# Antibody changes at the surface of a cell division inhibitor

The target was a cell division inhibitor protein from Enterobacteriaceae.

Target sequence: MLTSQHYGTQQVIRSCVRPGMLVRHDGQTWTASANTRGKLVITSMRGSKLIRDCFVDILLDARGNALGNYEKDIKWMPTP

Starting antibody Fv, numbered sequentially along each chain: VH: QVQLTESGPGLVAPSQSLSITCTVSGFSLTDYDVHWVRQPPGKGLEWLVVIGEDGAARYNSALKSRLSISKDNSKSQVFLKMNSLQTDDTAMYYCARYDSDYYWGQGTTLTVSS VL: DIELTQSPATLSVTPGDSVSLSCRASQSASLSLHWYQQKSHESPRLLIKYRSHLESGIPSRFSGSGSGTDFTLSINSVETEDFGMYFCQQNYQLGFTFGGGTKLEIK

All structures and binding changes described here are computational predictions, not experimental observations.

## 1. VH D31S/D54N

VH D31S/D54N had essentially no predicted effect on binding to the target. The changes removed negative charges from CDR-H1 and CDR-H2, but neither the starting antibody nor this mutant could be placed reliably on the target. There were no contacts to interpret, and the starting sequence remained the working design.

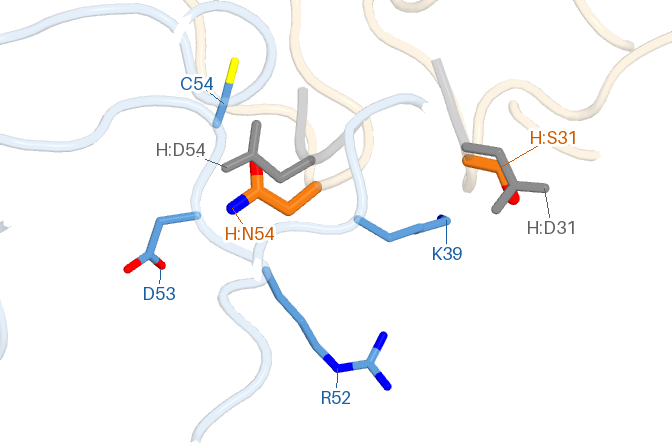
VH D31S/D54N with target Lys39, Arg52, Asp53 and Cys54, showing old side chains in gray, new ones in orange and target residues in blue. In every panel, a dashed line is a polar contact in that particular model; only those that persist from model to model count as bonds in the text.

## 2. VH E53Q

With VH E53Q introduced, the predicted affinity for the target rose sharply. A defined binding mode emerged, in which Gln53 of CDR-H2 lay against target Arg52 and hydrogen-bonded to both that residue and the backbone of target Gly38. Glutamine is about the size of glutamate, but it is neutral and can donate hydrogen bonds as well as accept them, which may have suited these two loops. This mutant became the working design.

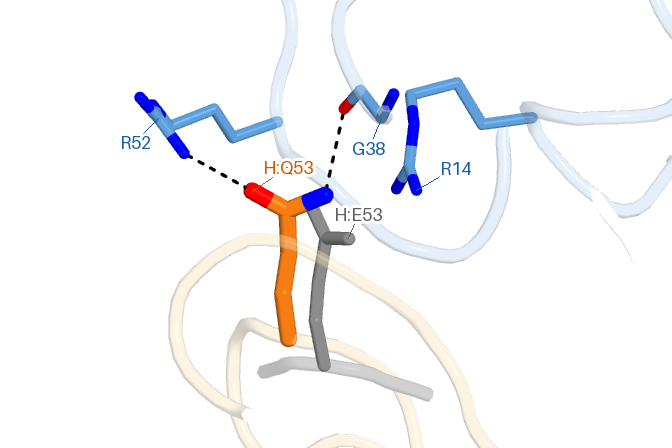
VH E53Q with target Arg14, Gly38 and Arg52.

## 3. VL Y92S

Introduced into the working design, VL Y92S produced a large loss in predicted binding. Tyr92 of CDR-L3 had rested against target Gln10 and Asn65, hydrogen-bonding to the backbone of Gly64 and Ala66 and, through its own backbone, to Gln10. Serine only grazed target Val12. The antibody shifted, and VL Ser28 lost its hydrogen bond to target Asn65. Serine kept a hydroxyl but apparently lacked the reach and broad surface of the ring. Tyr92 was retained.

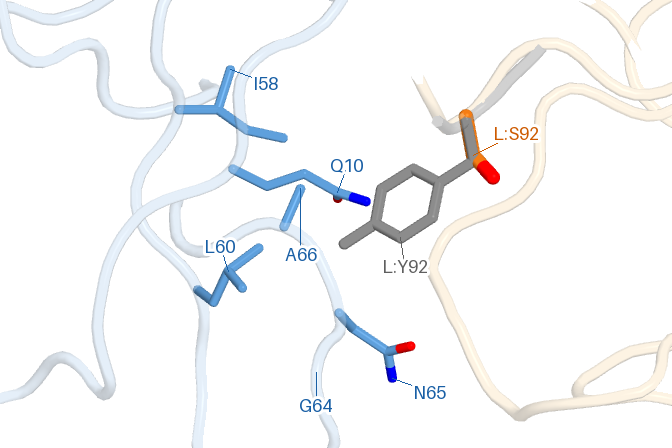
VL Y92S with target Gln10, Gly64, Asn65 and Ala66.

## 4. VH H35Y/VL L94Y

The model suggested that VH H35Y/VL L94Y left affinity much lower than before. At VH position 35, in CDR-H1, both histidine and tyrosine merely brushed target Ile13. The clearer difference was in CDR-L3, where Leu94 had nestled against target Gln11, Val12, Ile13 and Phe55, while tyrosine reached only Phe55. A poor fit of the ring was plausible, although the paired changes could not be judged separately. Neither was kept.

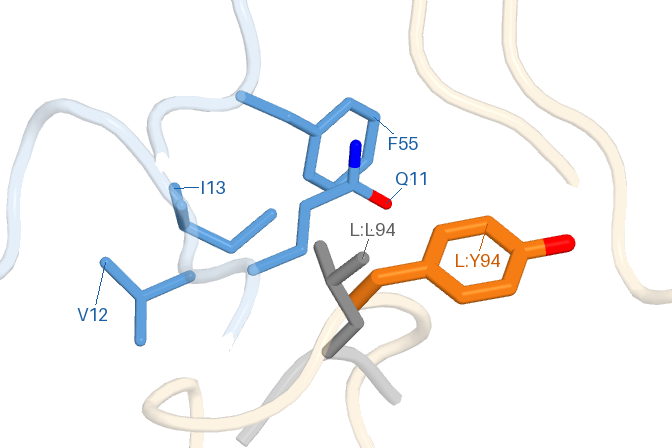
VL L94Y with target Gln11, Val12, Ile13 and Phe55.

## 5. VH Q53D/VL Y92R

VH Q53D/VL Y92R was predicted to be strongly unfavorable for binding. The mutant had no dependable placement on the target. It replaced VH Gln53, which had linked target Gly38 and Arg52, with a shorter, acidic residue, and exchanged the VL Tyr92 ring for a flexible, positive chain. Either change could have unsettled the complex, and both were dropped.

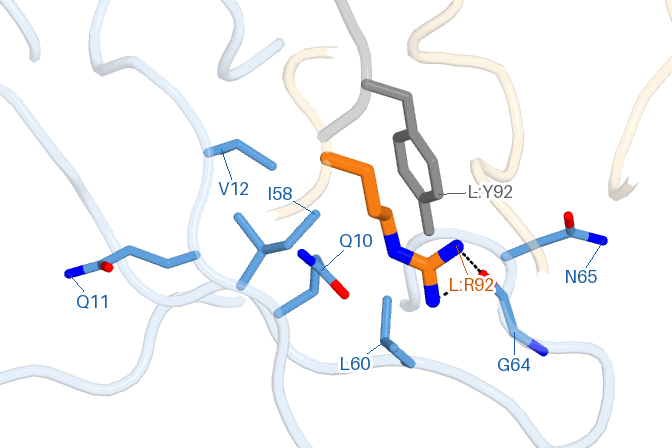
VL Y92R with target Gln10, Ile58, Gly64 and Asn65.

## 6. VH D99K

With VH D99K introduced, computed affinity fell steeply. Asp99 of CDR-H3 had made only glancing contact with target Ser15 and Gly38, yet with lysine the binding mode became uncertain. Such light contacts did not explain the loss. One possibility was that a long, positive side chain was repelled near target Arg37. The working design kept Asp99.

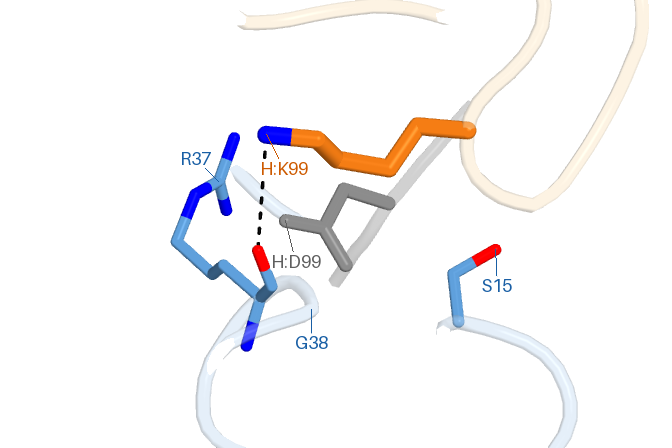
VH D99K with target Ser15, Arg37 and Gly38.

## 7. VH D33N/VL Y92E

VH D33N/VL Y92E produced a large loss in modelled binding, and no reliable complex was obtained. Asp33 of CDR-H1 had formed a salt bridge with Arg14 in a target helix, an interaction that neutral asparagine cannot reproduce. Glutamate at VL position 92 also removed the ring that had lain against target Gln10 and Asn65. The cost could not be divided between the changes, and neither was carried forward.

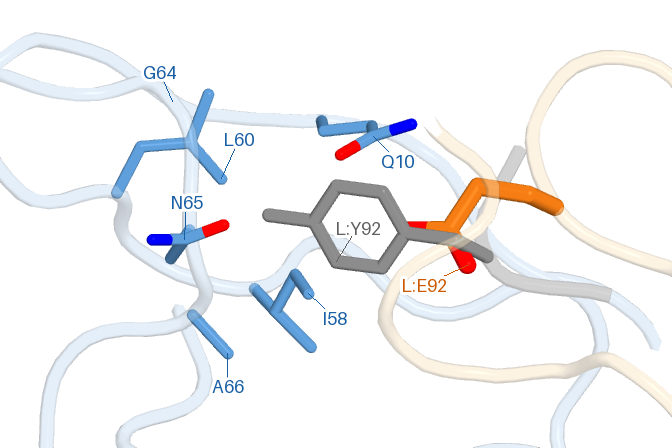
VL Y92E with target Gln10, Gly64, Asn65 and Ala66.

## 8. VH R58Y

The model suggested that VH R58Y left affinity higher than before. Arg58 of CDR-H2 had hydrogen-bonded to target Gln11 and leaned against target Phe55. Tyrosine gave up the hydrogen bond and kept the Phe55 contact. An aromatic ring was probably a better partner for this hydrophobic strand residue than a flexible, charged chain, enough to outweigh the missing bond. Tyr58 entered the working design.

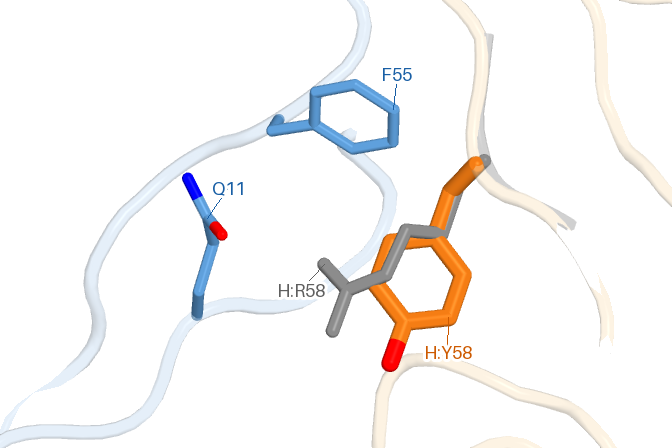
VH R58Y with target Gln11 and Phe55.

## 9. VH D54N/VL L94F

VH D54N/VL L94F was highly unfavorable in the prediction, and the antibody no longer settled in a clear position. VH Asp54 had touched target Asp53 and Cys54 and hydrogen-bonded to the Cys54 backbone. Asparagine removed the like-charge pairing with target Asp53, but no benefit was visible alongside a change that also replaced the closely fitted VL Leu94. With the separate effects unresolved, the working design stayed as it was.

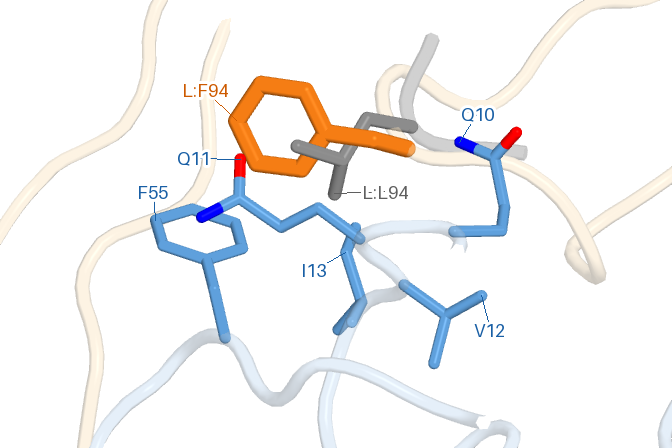
VL L94F with target Gln11, Val12, Ile13 and Phe55.

## 10. VL L94Y

With VL L94Y introduced alone, predicted affinity fell. Tyrosine lay against target Gln10, abandoning leucine's contacts with Gln11, Val12, Ile13 and Phe55. VH Val50 also lost touch with target Phe55, and new hydrogen bonds from VH Asp99 to the target backbone at Arg37 and Gly38 did not make up the difference. The site appeared to suit a compact, branched side chain better than a long, flat one. Leu94 stayed.

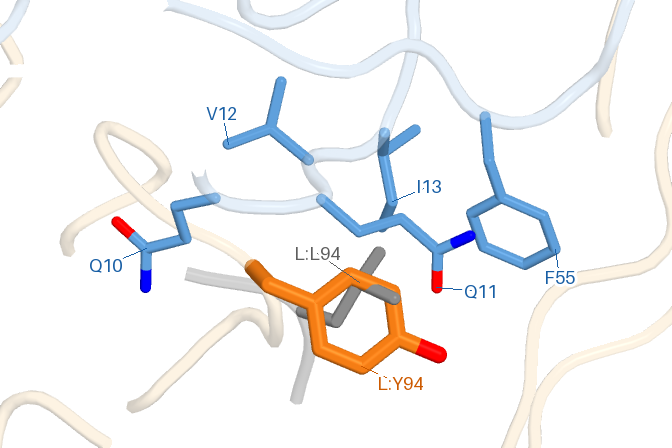
VL L94Y with target Gln10, Gln11, Val12, Ile13 and Phe55.

## 11. VL Y92R

On its own, VL Y92R produced a loss in computed binding. Arginine hydrogen-bonded to target Gln10 and the Gly64 backbone, but lost tyrosine's snug contact with Gln10, Asn65 and Ala66, as well as its bond to the Ala66 backbone. VL Ser28 and Ser30 both let go of target Asn65. Together with the serine result, this suggested that the position needed the ring's surface as well as hydrogen bonds. The change was not adopted.

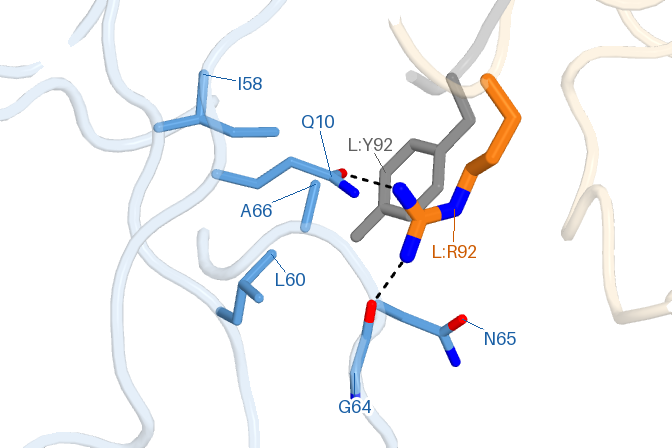
VL Y92R with target Gln10, Gly64, Asn65 and Ala66.

## 12. VL Y50E

The model suggested that VL Y50E left affinity about where it was. Tyr50 of CDR-L2 had lain against target Arg18, and glutamate formed a salt bridge with the same residue. Elsewhere, VL Asn91 and Phe96 lost contact with target Cys16, while VL Leu31 and Tyr92 gained contact with target Tyr70 and Ile58, respectively. These exchanges seemed to balance, with Arg18 accepting either an aromatic or an acidic partner. The working design retained tyrosine.

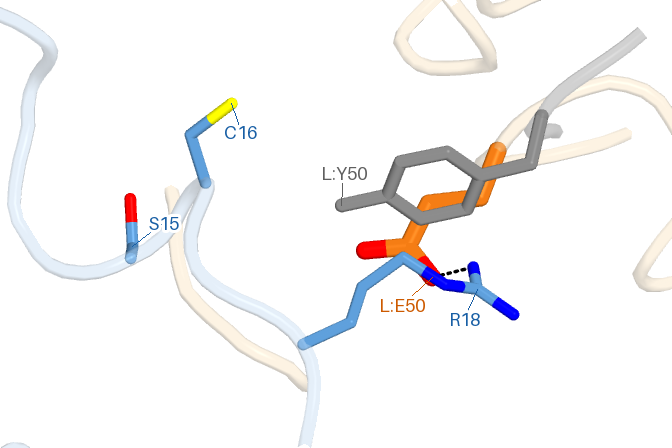
VL Y50E with target Ser15, Cys16 and Arg18.

## 13. VH H35N/V50I

VH H35N/V50I was predicted to be unfavorable for binding. Asn35 lost the faint contact that histidine had made with target Ile13. In CDR-H2, Val50 had touched target Ile13, Cys54 and Phe55, whereas the larger isoleucine kept only the last two. VL Leu94 also parted from Ile13, and VL Asn91 and Phe96 from target Cys16. The pair seemed to loosen the hydrophobic center of the interface, though neither change could be singled out. Both were discarded.

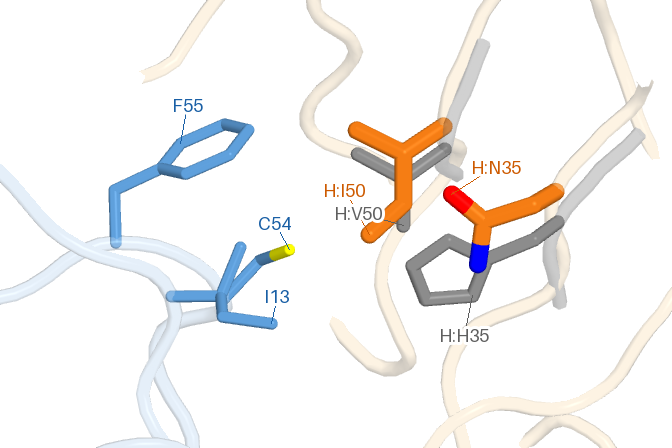
VH H35N/V50I with target Ile13, Cys54 and Phe55.

## 14. VL L94F

With VL L94F introduced alone, modelled affinity dropped sharply. Phenylalanine retained target Gln11 and Phe55 and added a hydrogen bond between its backbone and that of Gln11, but lost Val12 and Ile13. VH Val50 also lost target Ile13, and VH Asp54 lost its bond to the target Cys54 backbone. Since both aromatic replacements fared poorly, the difficulty was probably the size and shape of the ring rather than tyrosine's hydroxyl. Leucine was kept.

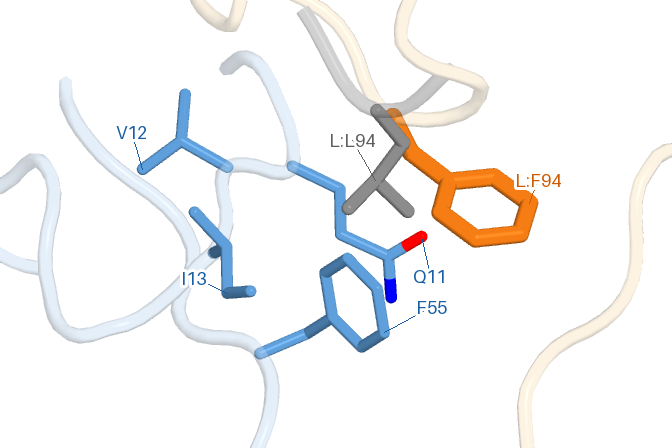
VL L94F with target Gln11, Val12, Ile13 and Phe55.

## 15. VH Y98F/VL S28E

Introduced into the working design, VH Y98F/VL S28E produced a gain in predicted binding. In CDR-H3, Tyr98 had only skimmed target Ser15 and Cys16, whereas Phe98 hydrogen-bonded to Ser15 through its backbone. In CDR-L1, Glu28 preserved serine's hydrogen bond to target Asn65 and added a salt bridge with target Arg63.

Nearby, VL Ser30 gained hydrogen bonds to target Asn65 and Tyr70, and VH Asp99 gained one to the target Arg37 backbone. The new charge pair offered a plausible explanation, but neither change was tested alone. Both entered the working design.

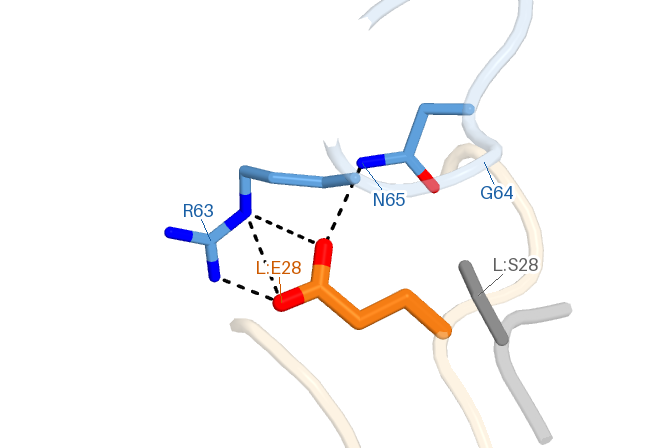
VL S28E with target Arg63, Gly64 and Asn65.

## 16. VH Q53E

The model suggested that VH Q53E, a return to the starting residue, left affinity far lower than before. Glutamate formed salt bridges with target Arg14 and Lys39 but gave up glutamine's bonds to Gly38 and Arg52. VH Tyr32, Val50 and Asp99 also lost contacts with target Gly38, Cys54 and Arg37, respectively. Attractive charge pairs apparently could not replace the amide's fit between the loops, a reading also consistent with the aspartate mutant. Gln53 remained.

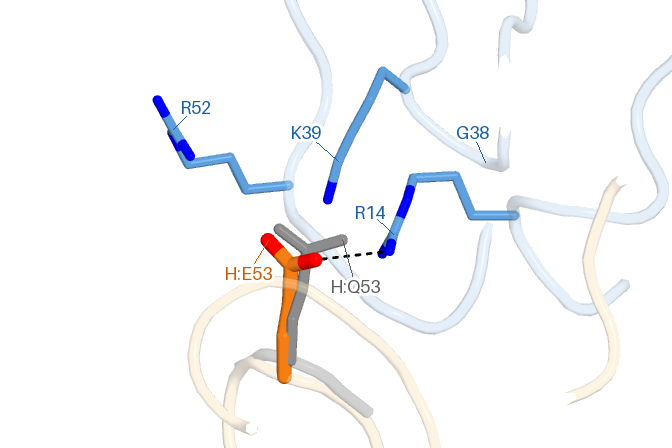
VH Q53E with target Arg14, Gly38, Lys39 and Arg52.

## 17. VL R51A

VL R51A was strongly unfavorable for predicted binding. Arg51 of CDR-L2 had hydrogen-bonded to the backbone of target Lys72, while alanine, short and nonpolar, made no lasting contact. Across the interface, VH Val50 lost target Cys54 and Phe55, and VH Asp99 lost its bond to the target Arg37 backbone. The arginine may therefore have helped to orient the whole Fv, and it was retained.

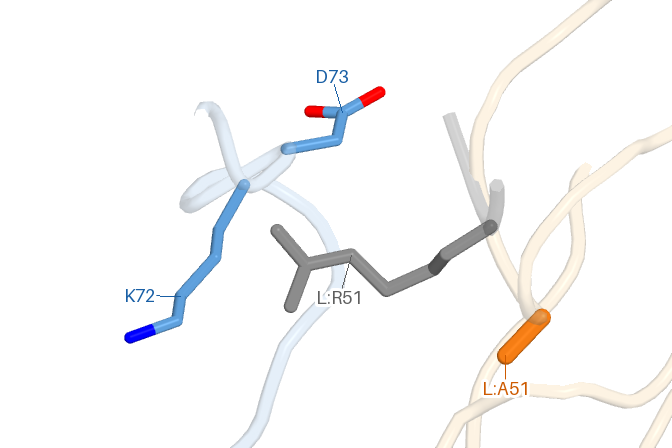
VL R51A with target Lys72 and Asp73.

## What the target wanted from a binder

The best design carried VH E53Q/R58Y/Y98F and VL S28E. It had a confidently modelled interface and far better predicted binding than the starting antibody.

Its sequence was: VH: QVQLTESGPGLVAPSQSLSITCTVSGFSLTDYDVHWVRQPPGKGLEWLVVIGQDGAAYYNSALKSRLSISKDNSKSQVFLKMNSLQTDDTAMYYCARFDSDYYWGQGTTLTVSS VL: DIELTQSPATLSVTPGDSVSLSCRASQEASLSLHWYQQKSHESPRLLIKYRSHLESGIPSRFSGSGSGTDFTLSINSVETEDFGMYFCQQNYQLGFTFGGGTKLEIK

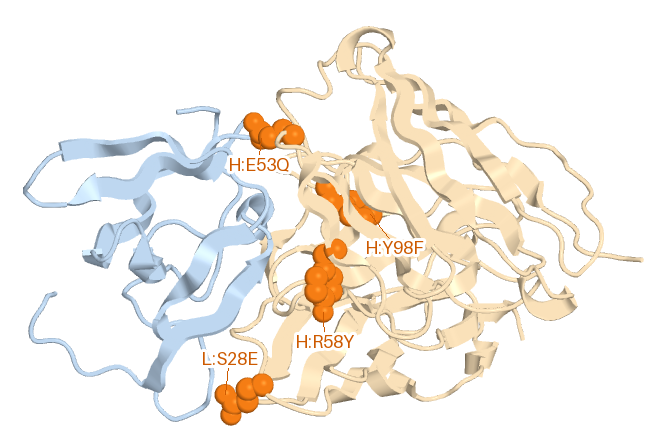
The final complex, with the target in pale blue, the antibody in pale orange and side chains that differ from the start as orange spheres.

At the hydrophobic center, around target Ile13 and Phe55, the predictions favored a compact leucine at VL 94 and an aromatic tyrosine at VH 58, with VH Val50 and VL Phe96 completing the patch. They favored a neutral glutamine at VH 53 to link target Gly38 and Arg52, tyrosine at VL 92 to span target Gln10 and the Gly64 to Ala66 loop, and arginine at VL 51 to reach the target Lys72 backbone.

Around this center, acidic residues met the target's arginines: VH Asp31 paired with Arg52, VH Asp33 with Arg14 and VL Glu28 with Arg63, while VH Asp99 bonded to the Arg37 and Gly38 backbone. The individual worth of those salt bridges was not isolated, and Glu28 was favored only in company with VH Phe98. VL position 50 tolerated either tyrosine or glutamate beside target Arg18.

The predictions argued against aromatic rings at VL 94, small or charged replacements at VL 92, an acid at VH 53, lysine at VH 99 and alanine at VL 51. Although the target offered many positive residues, an added salt bridge did not by itself ensure a predicted gain, and the favored designs preserved the close fit and backbone hydrogen bonds around it.